# Designing a minibinder against a RimI-like acetylase

The target is the ribosomal protein S18 acetylase RimI-like enzyme from Pseudomonas.

Target sequence: MQTIRRAELQDAEYITALVTEAYTPYIARIGQKPAPMLEDYRQVLQDNETFVLTDSEEVVGVLVMSPEDTELLLVNVAVSARHKGKGLGKVLMTFCEEHARGKGLAAVRLYTHERMTENIEIYKKLGYLETHRATEDGFARVFMRKAL

Starting binder: GLEEVIEEVIKKIVKVGEEEGALKASEEELYEKGLKRRGEIVLIVAPVKPEKVLKVAKRLEEAIKKAGFDDYNFFFVYLENSLRVMILPADAEF

Here is the predicted structure of the unmutated complex.
Amino acid sequence: MQTIRRAELQDAEYITALVTEAYTPYIARIGQKPAPMLEDYRQVLQDNETFVLTDSEEVVGVLVMSPEDTELLLVNVAVSARHKGKGLGKVLMTFCEEHARGKGLAAVRLYTHERMTENIEIYKKLGYLETHRATEDGFARVFMRKAL
Amino acid sequence: GLEEVIEEVIKKIVKVGEEEGALKASEEELYEKGLKRRGEIVLIVAPVKPEKVLKVAKRLEEAIKKAGFDDYNFFFVYLENSLRVMILPADAEF
């Protein structure tokens, strides 16, 4: 049974493990740990709207969102490496956009590291447009936005 | 095809929801207000009494599994006052 539900505090260790697994292959490409690997997920759960995708109660995806004025910031989306390429990222992104629509928000914004080129192409195919680039905390970021 | 799957899922939502005394929308309202199409994904939003969401979802999952809709994957979204079913082709990528 595949389920999307709000994350609970006890999910934090499983979210941490998932994020670590999903982002570790990118350390060499970026030259440092990607920003999501540096987060304290117990704190992330307190500060954000976080959902998990479970498969038979195993956490296989995570979605972290933060409403900001009239727009929704997609803080992080990750899928277990074993489950990539099976539409789970698309499901989480569709849920994110519907979540924003349900709140009456005008757009979804996100950013990703400029070297995560696969992510940039995926977001473009989903209708996101690049708005600008900036270096923040040593991360070279591409910012993108989709009007709802 | 997909339209037959949608029809069957909505019928199952209505049947389970009525048997549990949980559904807060008619079949017609599910089609008019709850059914959304987002590219390859179909979303069905069903208003359900908060205390019944998990029970309705479990019964619905069992009914869908027995129906054998092998060409599609189903995702159940648990929110406070609604059950949402997301339907994605089984061969979808990303």

All structures and outcomes here were predicted by computer, and none has been tested experimentally.

## The target's helix face

The first round put leucine in place of Met86, on the binder's fourth strand, and was inferior by the score. Methionine had lain against Val91, Thr94 and Phe95 on a target helix, while leucine kept only Thr94. The shorter, branched side chain may have fitted this surface less well.

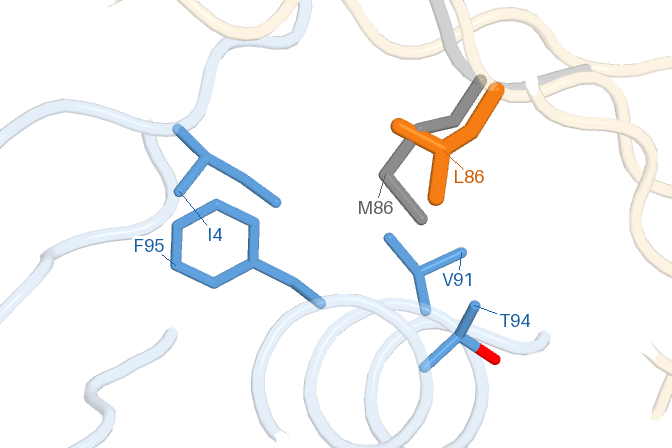
Leucine in place of Met86 near target Val91, Thr94 and Phe95, with the old side chain gray, the new one orange and the target blue. These views use one predicted model apiece and draw its polar contacts as dashes; only those that persist from model to model count as bonds in the text.

Tryptophan in place of Phe94, the binder's last residue, left the score about level. Both rings nestled against target Gly89, Lys90, Met93, Ile122 and Leu126, and an added backbone hydrogen bond to Gly89 brought no evident benefit. Phenylalanine stayed.

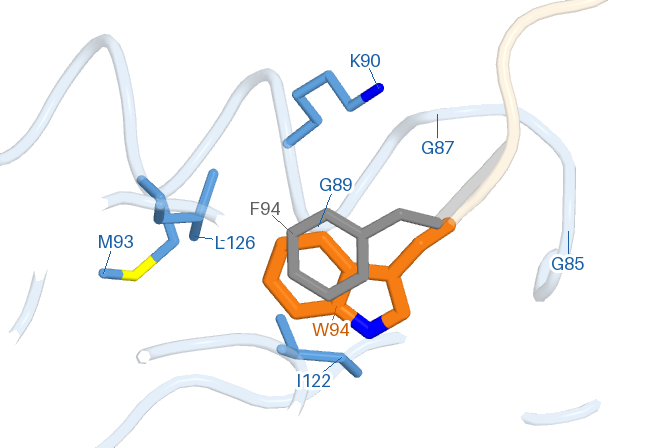
Tryptophan in place of Phe94 among target Lys90, Met93, Ile122 and Leu126.

## The strand pairing and the binder's tail

Tyrosine in place of Phe76, on the binder's third strand, was favored by the calculation and entered the working design. Either residue touched target Met1 and made backbone hydrogen bonds with Gln2 and Ile4, pairing the strands of the two proteins. Binder Phe74 gained a backbone hydrogen bond to target Gln2, so the pairing may have tightened.

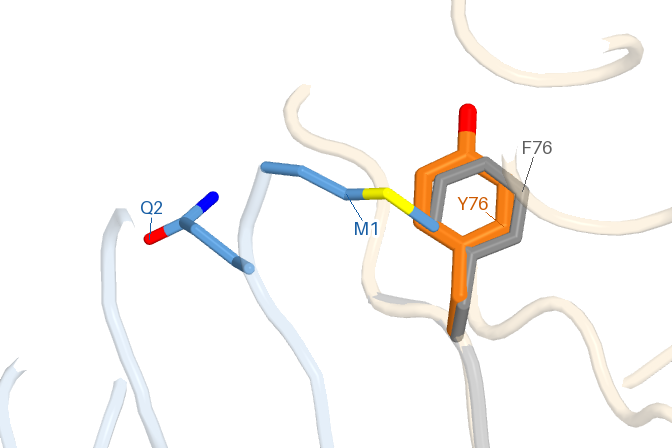
Tyrosine in place of Phe76 beside target Met1 and Gln2.

Leucine in place of Val77, together with serine in place of Glu93, proved far inferior by the score. Leucine kept valine's contacts with target Ile4 and Phe95, and serine, in the binder's tail, added a backbone hydrogen bond to target Lys90. However, binder Phe74 and Tyr78 lost their hydrogen bonds to the target strand. Extra bulk at 77 may have disturbed the pairing, though either change could be responsible.

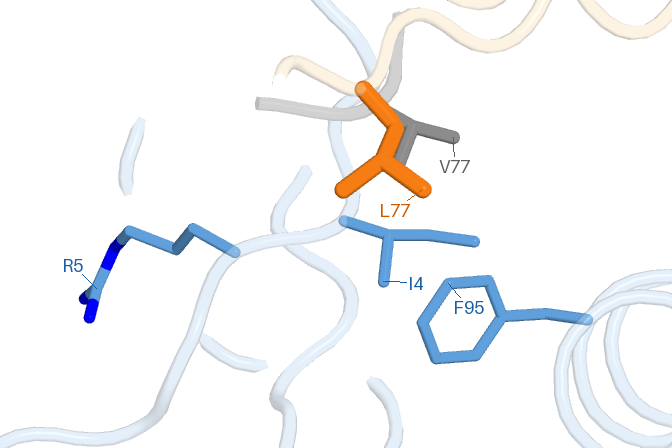
Leucine in place of Val77 near target Ile4, Arg5 and Phe95.

The next round combined serine in place of Ala92 with phenylalanine in place of Glu93, and was strongly disfavored by the calculation. The original tail residues had only grazed the target. Serine now hydrogen-bonded to target Lys90 and phenylalanine rested on Gly85, while binder Met86 lost touch with target Phe95. These contacts hardly explain so large a drop.

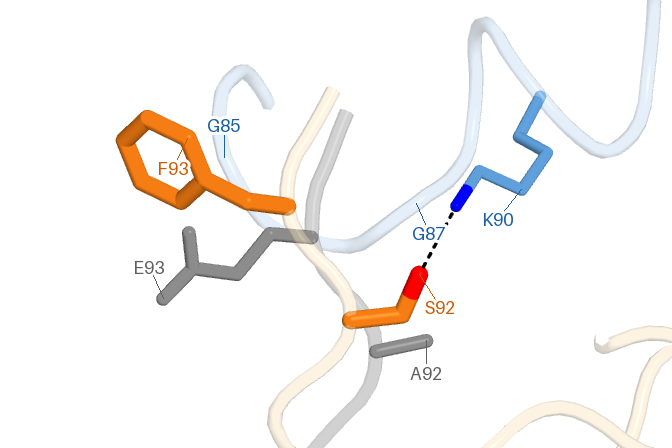
Serine in place of Ala92 and phenylalanine in place of Glu93 near target Gly85, Gly87 and Lys90.

## Around the target's first residue and the rim

Leucine in place of Lys12, with aspartate in place of Glu61, was superior by the score, and both were carried forward. Position 12, in the binder's first helix, had no lasting target contact either way. In the third helix, aspartate touched target Met1 as glutamate had, leaving the gain unexplained.

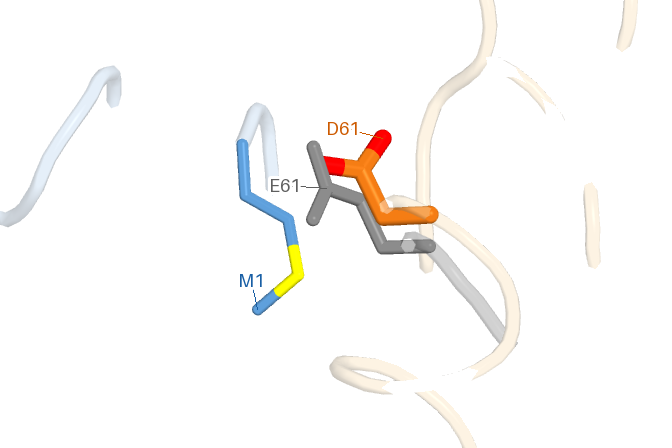
Aspartate in place of Glu61 beside target Met1.

Lysine in place of Glu93 made little difference to the score and was not kept. Both merely brushed target Gly85, Gly87 and Lys90, although binder Phe94 lost a backbone hydrogen bond to target Leu88. Charge seemed to matter little at position 93.

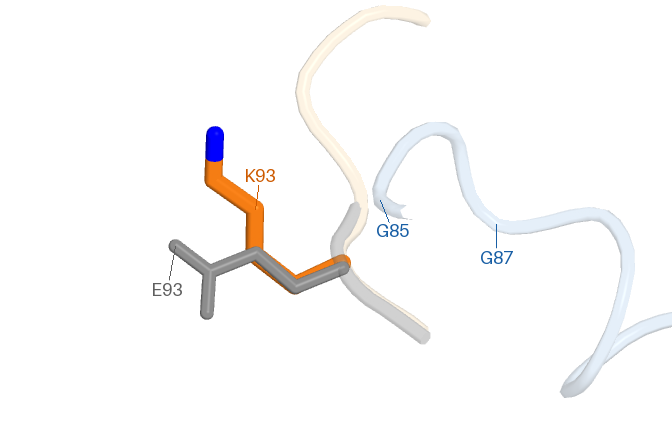
Lysine in place of Glu93 near target Gly85 and Gly87.

Restoring glutamate in place of Asp61 and phenylalanine in place of Tyr76 was disfavored by the calculation. Both positions kept their contacts, but packing was lost between binder Glu40, Leu79 and Phe94 and target Lys90, Phe95 and Leu126, respectively. Leu12 alone evidently could not preserve the gains, so Asp61 and Tyr76 remained.

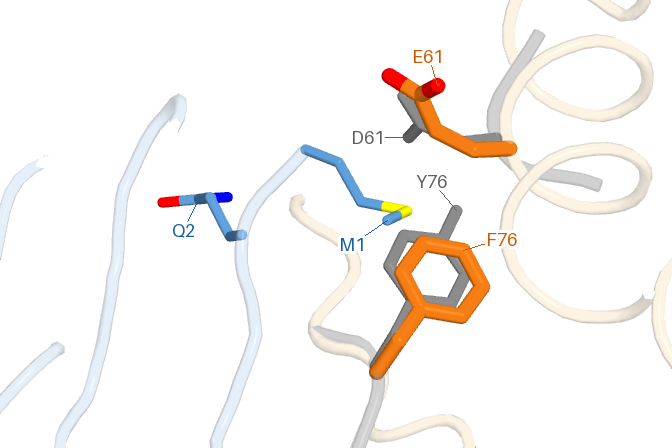
Glutamate in place of Asp61 and phenylalanine in place of Tyr76 near target Met1 and Gln2.

With valine in place of Ile41, on the binder's second strand, the score was essentially unchanged. The smaller side chain still met target Lys90 and Thr94 but no longer reached Val91, a contact that seemed dispensable. Isoleucine was retained.

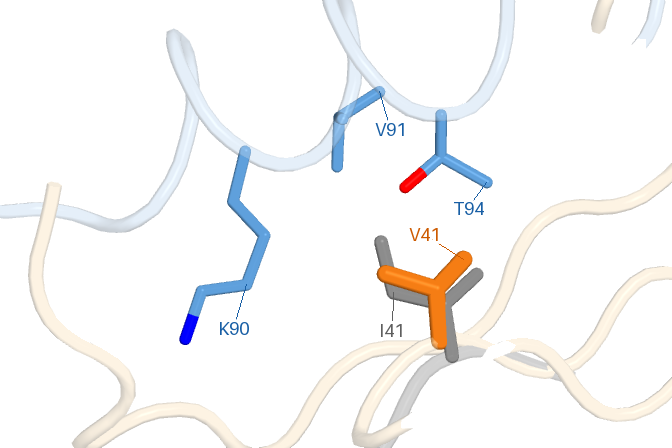
Valine in place of Ile41 facing target Lys90, Val91 and Thr94.

Lysine in place of Gly68 was neither favored nor disfavored. This binder loop position made no steady target contact with either residue, and glycine stayed.

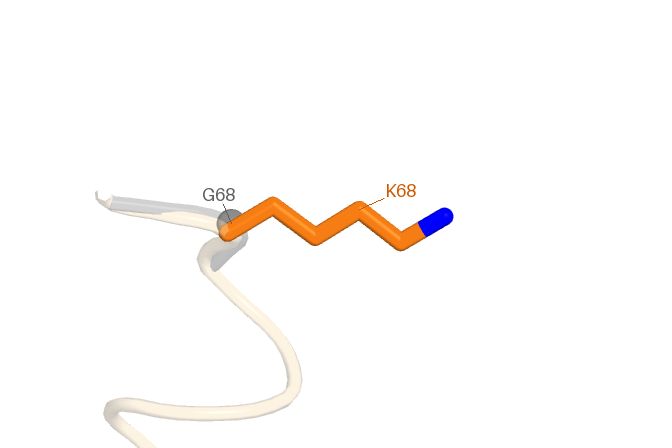
Lysine in place of Gly68, with no target residue close enough to show.

## The binder's sheet

Tryptophan in place of Leu43, with glutamate in place of Asp61, was far inferior by the score. On the second strand, leucine had touched target Glu98, and tryptophan reached Thr94 too. Glutamate added a hydrogen bond to the backbone of target Met1. Meanwhile, binder Lys36 lost its salt bridge to target Glu98, and binder Arg38 and Leu79 lost packing. The large ring may have crowded its neighbors, but its effect cannot be separated from the glutamate's.

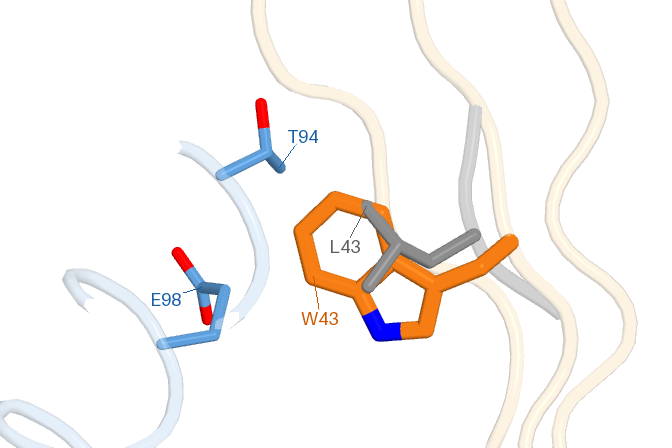
Tryptophan in place of Leu43 against target Thr94 and Glu98.

The calculation disfavored tryptophan in place of Val77, tried alone. It still touched target Ile4 and Phe95, but binder Ile41 came away from target Val91, binder Tyr78 from target Thr3, and binder Lys36 from target Glu98. Together with the earlier leucine, this suggested limited room here.

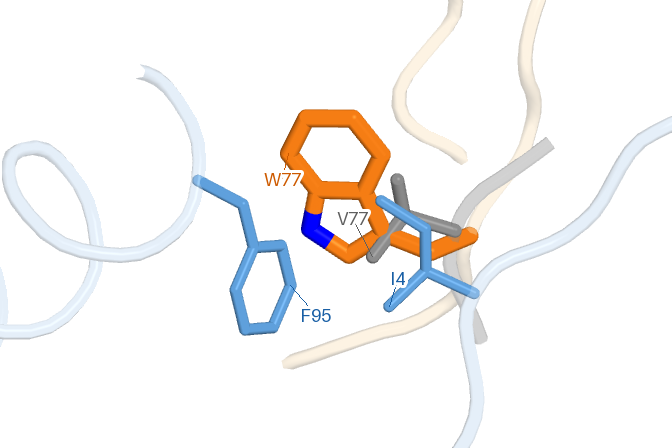
Tryptophan in place of Val77 against target Ile4 and Phe95.

Leucine in place of Tyr78, with isoleucine in place of Arg84, was superior by the score, and both joined the working design. Leucine preserved tyrosine's packing on target Thr3 and Arg5 and its backbone hydrogen bond with Ile4. On the fourth strand, arginine had only skimmed target Glu98, and isoleucine made no steady contact. Binder Lys36 also lost its salt bridge, so the contacts offered no explanation. Isoleucine generally suits strands and might have helped the binder's own fold.

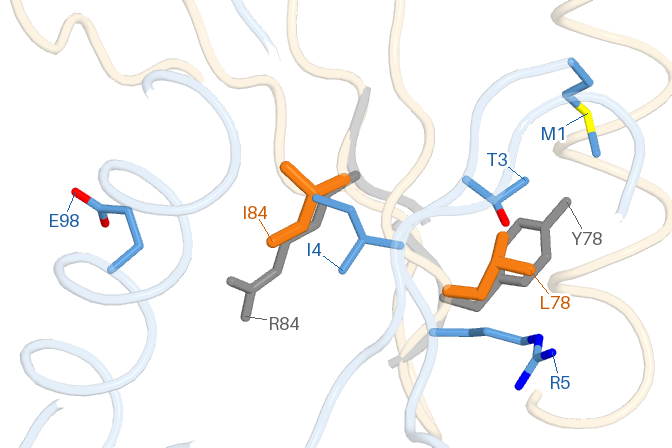
Leucine in place of Tyr78 and isoleucine in place of Arg84 near target Thr3, Ile4, Arg5 and Glu98.

Glutamine in place of Ala57, with glutamate in place of Met86, scored about the same, and neither was kept. Alanine, in the third helix, had scarcely reached target Met1, whereas glutamine packed against it and hydrogen-bonded to target Thr3. Glutamate gave up methionine's packing on target Val91 and Thr94. A gain may have offset a loss, or position 86 may tolerate unbranched side chains better than leucine.

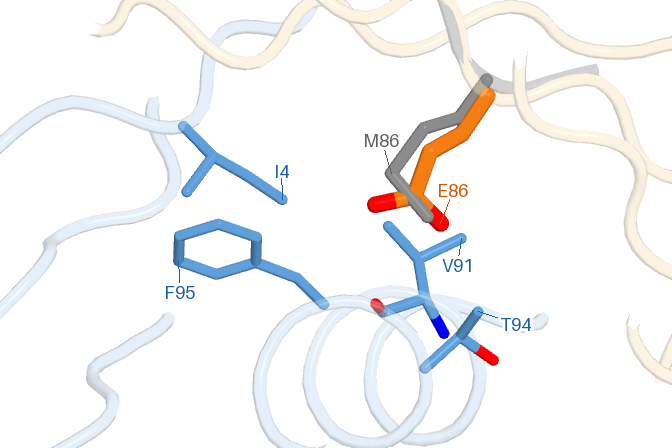
Glutamate in place of Met86 near target Ile4, Val91, Thr94 and Phe95.

## Hydrophobic patches and charged partners

Methionine in place of Phe94 left the score much as it was and was not adopted. It lost target Met93, kept Gly89, Lys90, Ile122 and Leu126, and added a backbone hydrogen bond to Gly89. This patch apparently accepted several large hydrophobic side chains.

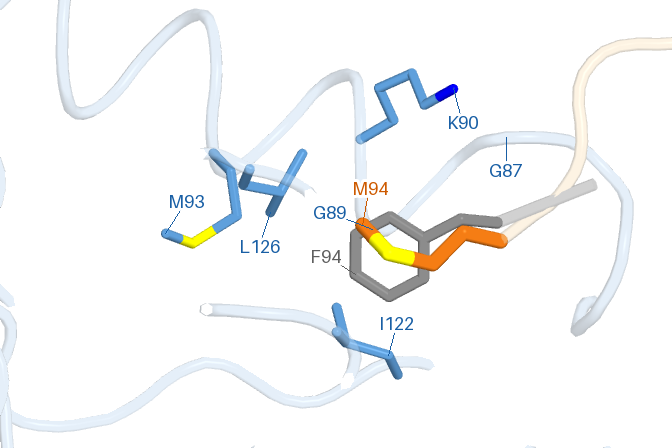
Methionine in place of Phe94 near target Lys90, Met93, Ile122 and Leu126.

Lysine in place of Arg38, with aspartate in place of Glu40, was also neutral in the calculation. On the first strand, lysine kept the salt bridge to target Glu98, and in the following loop, aspartate kept the one to target Lys90. Some packing on target Arg101 and Lys90 disappeared, while binder Lys36 regained its salt bridge. Preserving the charges seemed sufficient, and the originals stayed.

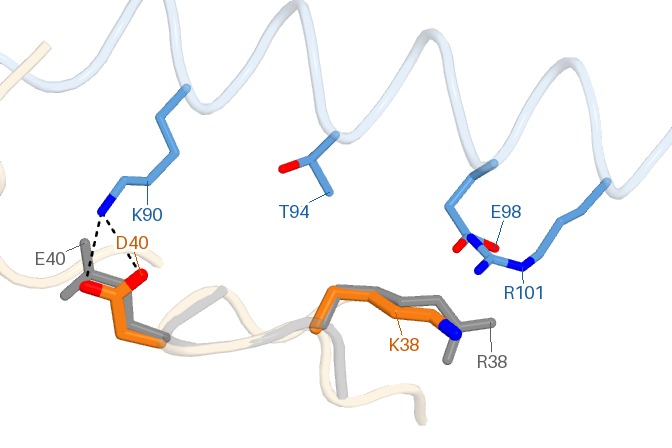
Lysine in place of Arg38 and aspartate in place of Glu40 near target Lys90, Thr94, Glu98 and Arg101.

Methionine in place of Phe75, on the third strand, came out about even by the score and was not kept. It retained target Gln2, Leu53 and Val91 and traded Leu88 for Thr3 and Ile4, while binder Phe74 lost its hydrogen bond to Gln2. A flexible hydrophobic chain could apparently stand in for the ring.

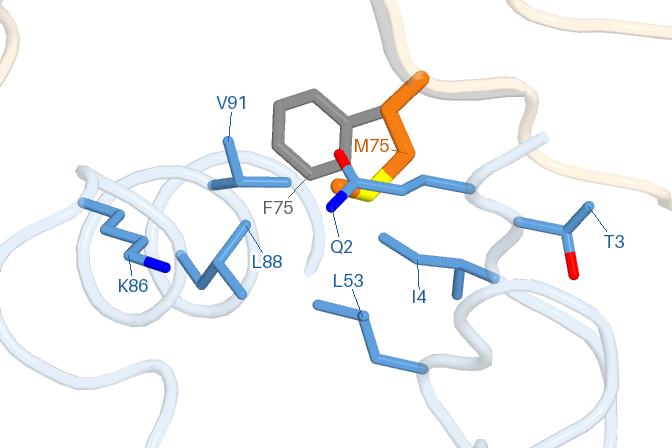
Methionine in place of Phe75 among target Gln2, Ile4, Leu53, Leu88 and Val91.

## What the predictions favor

The best design carried Leu12, Asp61, Tyr76, Leu78 and Ile84. It was far superior to the start by the score, and its interface was predicted with confidence.

Final binder: GLEEVIEEVIKLIVKVGEEEGALKASEEELYEKGLKRRGEIVLIVAPVKPEKVLKVAKRLDEAIKKAGFDDYNFFYVLLENSLIVMILPADAEF

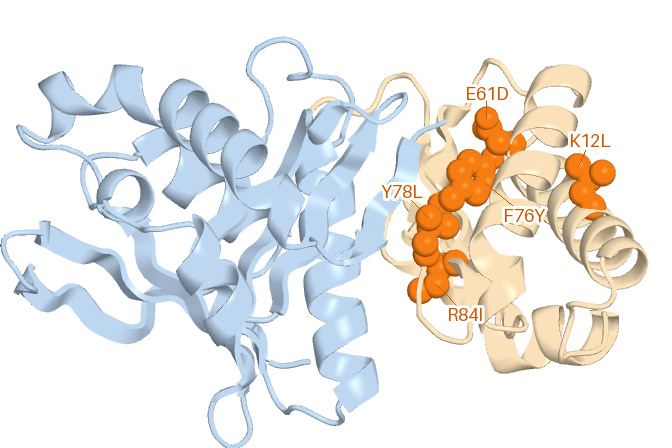
The final complex, with the target pale blue, the binder pale orange and the changed side chains as orange spheres.

The predictions favor a binder strand, residues 74 to 78, paired backbone to backbone with target Gln2 and Ile4. Along it, they favor a sizable hydrophobic residue at 75, tyrosine at 76 and compact valine at 77. Aspartate at 61 and leucine at 78 belong to favored pairs of changes, though neither was tried alone.

Against the target helix, the modelled interface uses aliphatic side chains at binder positions 41, 43 and 86, a positive charge at 38 for target Glu98, and a negative charge at 40 for target Lys90. A large hydrophobic residue at binder position 94 covers target Ile122 and Leu126.

The calculations argue against enlarging binder Val77 or putting leucine at 86. Tryptophan at 43, serine at 92, and serine or phenylalanine at 93 also warrant caution, although each appeared only alongside another change. Added contacts alone were a poor guide, since several designs gained them and were still disfavored.